User: What chemical problem does this site on the Acinetobacter HTH iclR-type domain-containing protein pose for a nanobody?

Reply: The binder has to cover greasy, aromatic helix surfaces while accommodating nearby charges and a lysine-rich loop. All structures and binding effects here are computed predictions, not measurements.

User: Here are the sequences, numbered sequentially rather than by an antibody scheme.

Target: MIKPIRKKLKFVHAFDCFAQIIGLALKTNGRIWSRGVSEHTGVCIRSAQRYLAQLEDYGYLYSDKNTPCGYRPTAKTKQLFEVRG

Starting nanobody: EVQLVESGGGLVQPGGSLRLSCAASGFTFRTSIMAWFRQAPGKEREGVSGIMVIAGLPYYADSVKGRFTISSDNAKNTVYLQMNSLRPEDTAVYYCARFNLFNLRSRDPDGPDYWGKGTLVTVSS

What does I54V do in CDR2?

Reply: Computed binding hardly changes. Isoleucine rests against target F81, while the valine variant has no reliable pose, so its contacts are unknown. The starting design remains the incumbent, the best so far and the base for each swap.

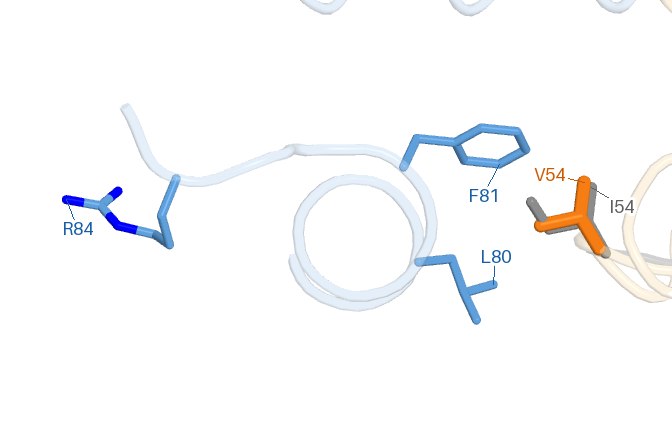
I54V beside target L80, F81 and R84, with the old side chain gray, the new one orange and target residues blue. Here and below, any dashes link polar atoms that lie close in one sampled model; a bond that most other predictions lack is treated as absent in the text.

User: And P109T in CDR3?

Reply: Computed binding stays level. Proline grazes target K3 and L9, and threonine makes no lasting contact. The pose shifts and binder R105 hydrogen-bonds to target Q20, but the swap is dropped.

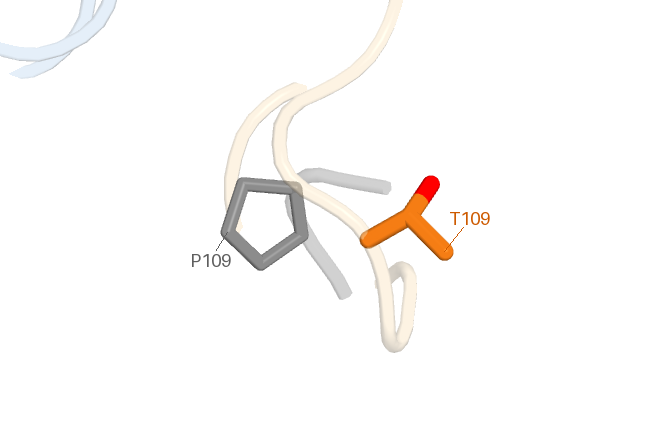
P109T, with the old binder overlaid on the new pose and no target residue near enough to draw.

User: What about P58L in CDR2?

Reply: It leaves computed binding about the same. Proline lies against target Y58, whereas leucine only brushes Y58 and F15. In the shifted pose, binder F37 and R45 reach target I5 while binder Y59 loses target A14, perhaps an even trade. The incumbent stays.

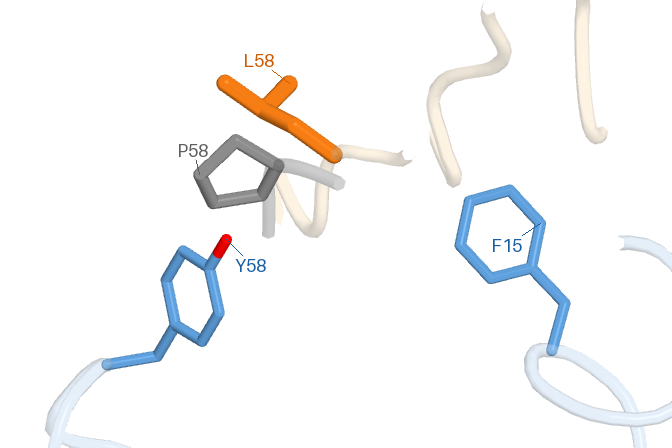
P58L with target F15 and Y58.

User: How does M52F fare, also in CDR2?

Reply: Computed binding goes down, so it is discarded. Methionine nestles against target F15 and A19. The variant's pose is uncertain, but a rigid ring may fit less easily than a flexible chain.

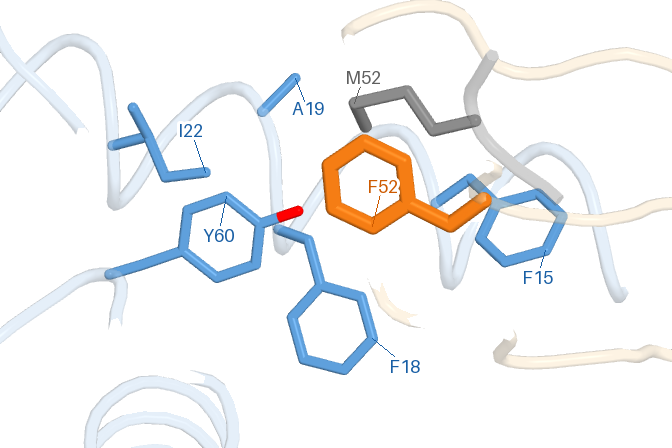
M52F among target F15, F18, A19, I22 and Y60.

User: And N100S in CDR3?

Reply: No real change in computed binding follows. The pose moves, but neither side chain holds on to the target, and asparagine stays.

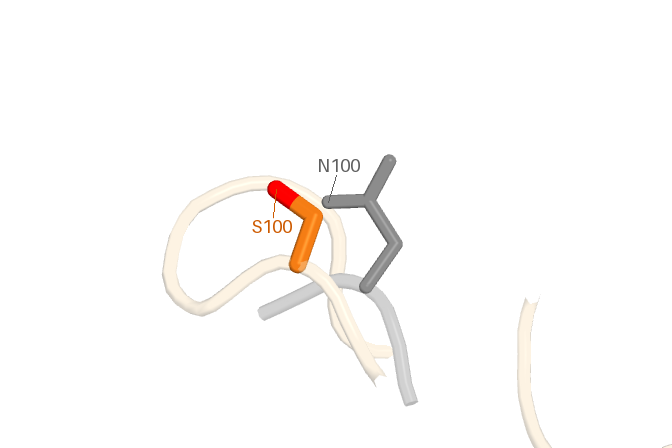
N100S, with no target residue close enough to show.

User: What happens with R105S in the same loop?

Reply: Computed binding holds steady. Arginine's salt bridge to target D16 gives way to a backbone hydrogen bond with that residue, and the shifted pose adds another between binder L104 and target K8. The bridge seems replaceable, though the incumbent keeps it.

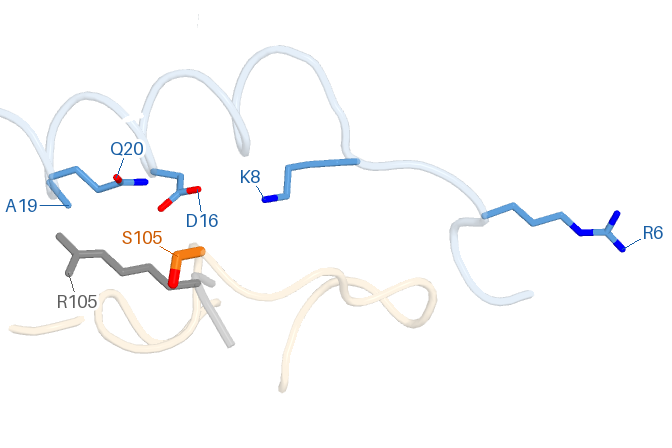
R105S near target K8, D16, A19 and Q20.

User: What about M52R?

Reply: Down goes computed binding, and methionine stays. There is no trustworthy pose, but arginine would bring a charge to the nonpolar target F15 and A19. Both replacements suggest a preference for something flexible and uncharged.

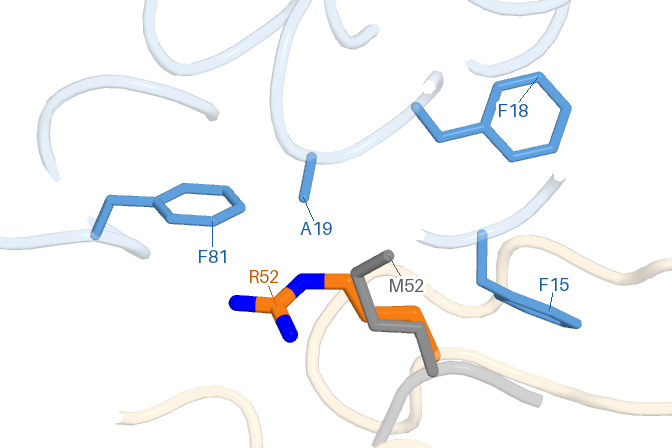
M52R with target F15, F18, A19 and F81.

User: And P109V?

Reply: Computed binding is essentially unchanged. Valine skims target L9, as proline does, and loses the faint touch on K3. A pose shift brings binder M52 against target F18, but the incumbent stands.

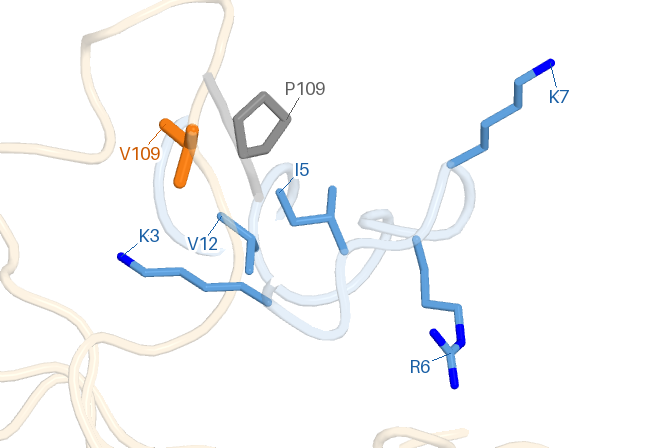
P109V near target K3, I5, R6, K7 and V12.

User: What does A55L do in CDR2?

Reply: Computed binding goes up sharply. Leucine keeps alanine's packing on target Y60 and F81 and its backbone hydrogen bond to Y60, and also reaches I22, probably filling spare hydrophobic space. As the pose shifts, binder M52 gains target F18 and binder W115 gains target I5, while binder P58 and Y59 lose target Y58 and A14, respectively. This variant becomes the incumbent.

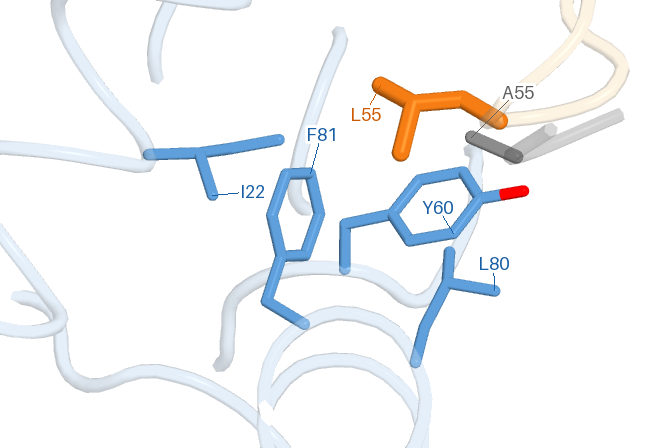
A55L among target I22, Y60, L80 and F81.

User: And D110Y in CDR3?

Reply: This swap sends computed binding up and is carried forward with A55L. Both side chains lie against target K8, and binder L101 now meets target F15. An aromatic ring may suit lysine's hydrocarbon stem, though the contacts explain the gain only partly.

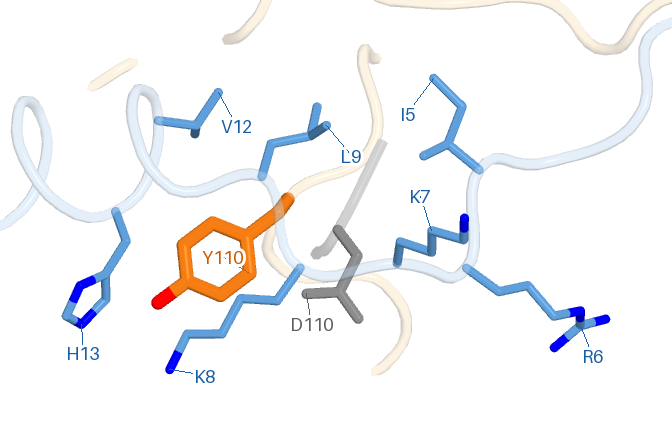
D110Y along target I5, R6, K7, K8 and L9.

User: What about Y59P in CDR2?

Reply: Computed binding goes down steeply, and the swap is rejected. Tyrosine covers target F11 and F15. No dependable pose emerges with proline, which removes the aromatic ring and may distort the backbone.

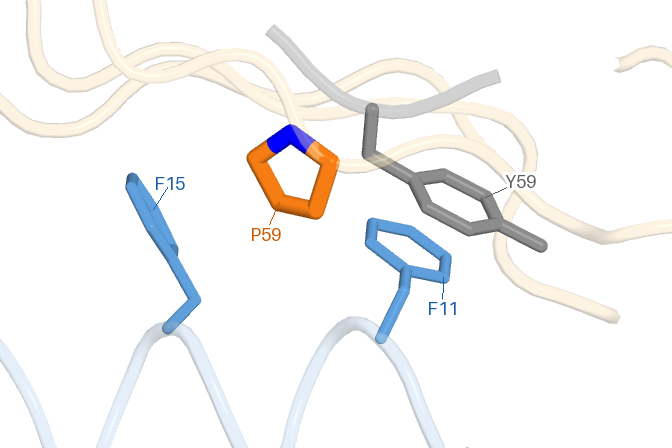
Y59P with target F11 and F15.

User: How does I54N fare?

Reply: It takes computed binding far down. In the incumbent, isoleucine contacts target L80 and F81, and it stays. The variant's pose is unresolved, but valine's earlier tolerance suggests that this spot needs nonpolar character more than an exact size.

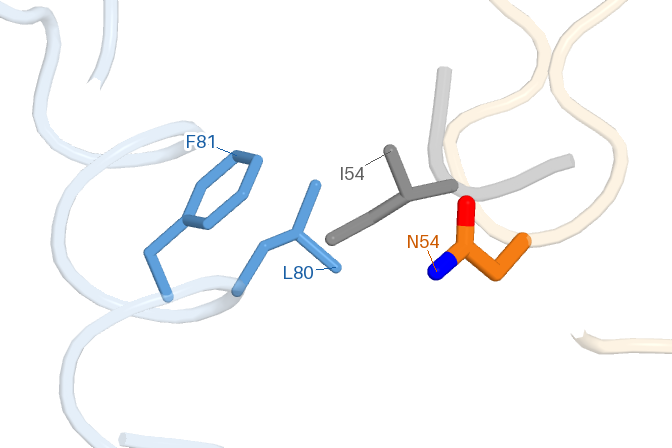
I54N beside target L80 and F81.

User: And P109Y?

Reply: Computed binding goes up, making this the new incumbent. Proline has no stable contact by this stage, whereas tyrosine lies across target K8, V12, H13 and D16 and hydrogen-bonds to D16. Its backbone pairs with that of target L9, and binder Y110's pairs with that of target I5. Tyrosine plausibly offers reach that threonine and valine lack, although those swaps start from an earlier design.

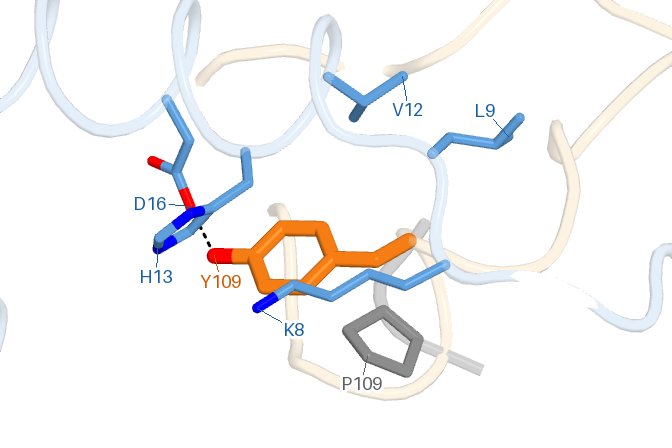
P109Y with target K8, L9, V12, H13 and D16.

User: What does L55Y do?

Reply: Computed binding goes down heavily, so leucine remains. It fits against target I22, Y60 and F81, while tyrosine yields no convincing pose. The space seems to have room for more than alanine, but not for a bulky ring with a polar tip.

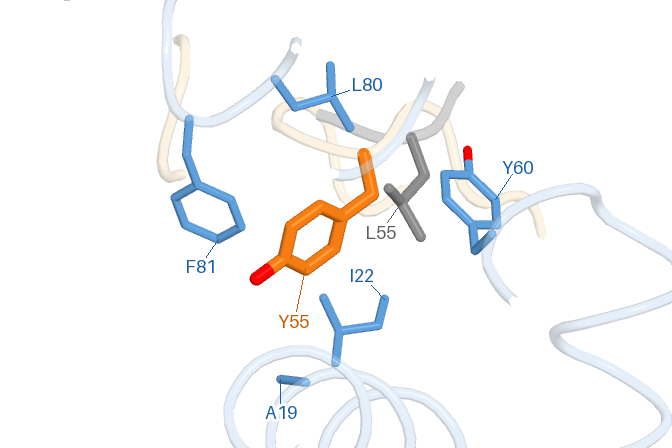
L55Y among target A19, I22, Y60, L80 and F81.

User: What about D108L in CDR3?

Reply: Computed binding goes down a long way. Aspartate only grazes target V12, while leucine contacts K8, V12 and H13 and pairs with L9's backbone. The pose shifts, adding contacts with target F11, F15 and D16, but binder F37, R45 and M52 lose target I5, I2 and F18, respectively. Leucine may compete for the patch that binder Y109 occupies. Aspartate stays.

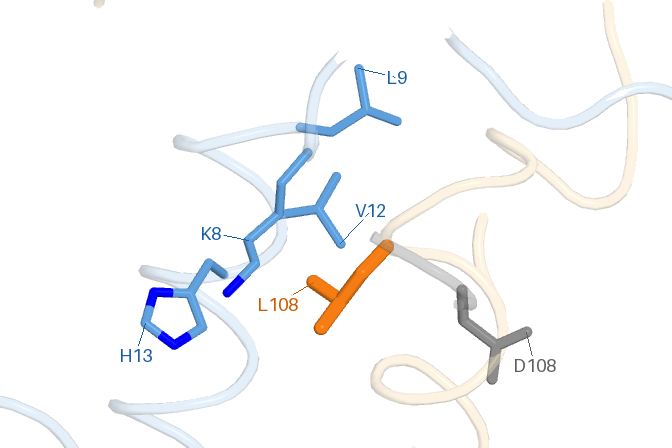
D108L with target K8, L9, V12 and H13.

User: And Y59R?

Reply: The swap drives computed binding far down and is dropped. Arginine keeps tyrosine's contacts with target F11 and F15, adds A14 and hydrogen-bonds to Q54. Binder P58 regains target Y58, but binder L55, F99 and L101 lose target I22, L9 and A19, respectively. Together with the proline result, this suggests the aromatic ring helps seat the wider interface.

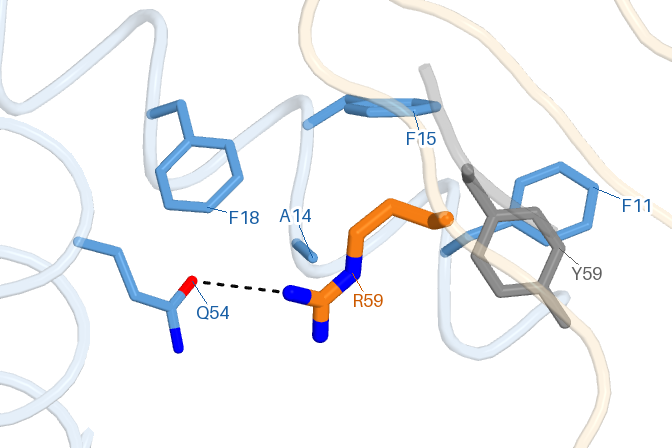
Y59R near target F11, A14, F15, F18 and Q54.

User: How does P112I fare in CDR3?

Reply: Computed binding goes down substantially. Isoleucine reaches target I5, where proline has no persistent contact. However, binder Y109 and Y110 lose their backbone pairing with target L9 and I5, and binder L104 leaves target V12. Proline probably holds the loop in shape, and it is retained.

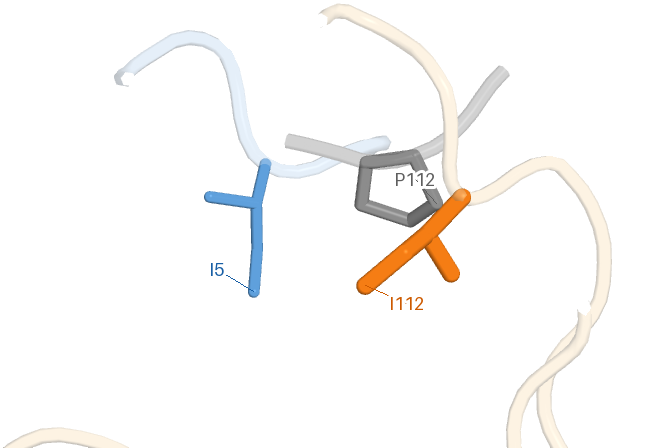
P112I beside target I5.

User: And R30S in CDR1?

Reply: Computed binding barely moves. Arginine hydrogen-bonds to the backbone of target L80, and serine makes no regular contact, so that bond appears dispensable. The incumbent is unchanged.

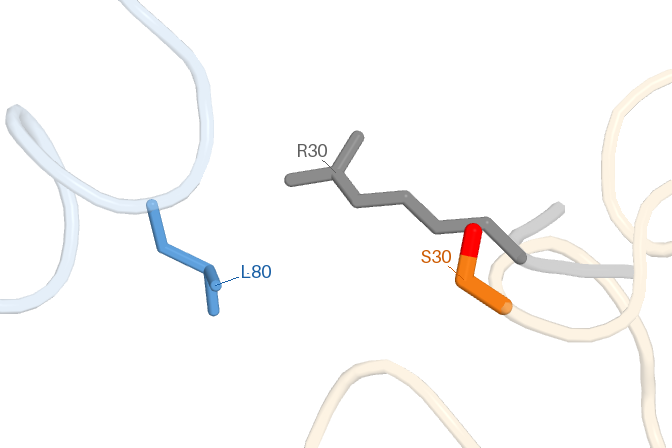
R30S near target L80.

User: Which design comes out best?

Reply: The one carrying A55L, D110Y and P109Y. Its computed binding is far above the start's, with moderate confidence in the modeled interface.

Final nanobody: EVQLVESGGGLVQPGGSLRLSCAASGFTFRTSIMAWFRQAPGKEREGVSGIMVILGLPYYADSVKGRFTISSDNAKNTVYLQMNSLRPEDTAVYYCARFNLFNLRSRDYYGPDYWGKGTLVTVSS

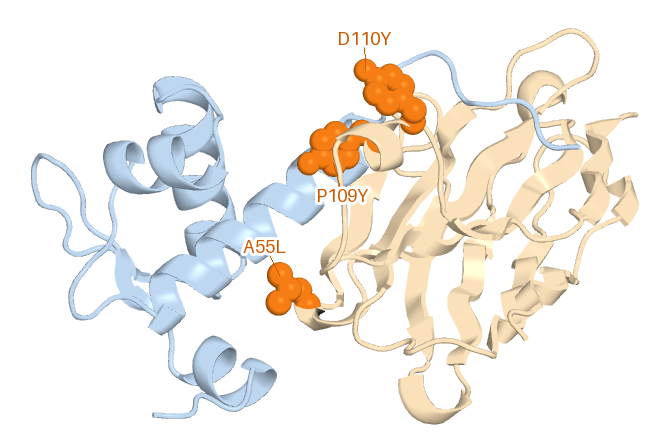
The whole final complex, with the target pale blue, the binder pale orange and side chains that differ from the start as orange spheres.

User: So what does this target want from a binder?

Reply: The predictions favor close-fitting hydrophobic coverage from CDR2. That means flexible methionine at binder 52 against target F15, F18 and A19, an aliphatic residue at 54 against target F81, leucine at 55 against target I22, Y60 and F81, and tyrosine at 59 over target F11 and F15.

In CDR3, they favor tyrosines at 109 and 110, lying along target K8 with their backbones paired to the target's loop, while aspartate at 108 and proline at 112 stay in place. Binder positions 30, 58, 100 and 105 each tolerate the swap tried.

They disfavor a charge or ring at binder 52, a polar amide at 54, tyrosine at 55, proline or arginine at 59, and new greasy contacts that cost existing packing or backbone hydrogen bonds.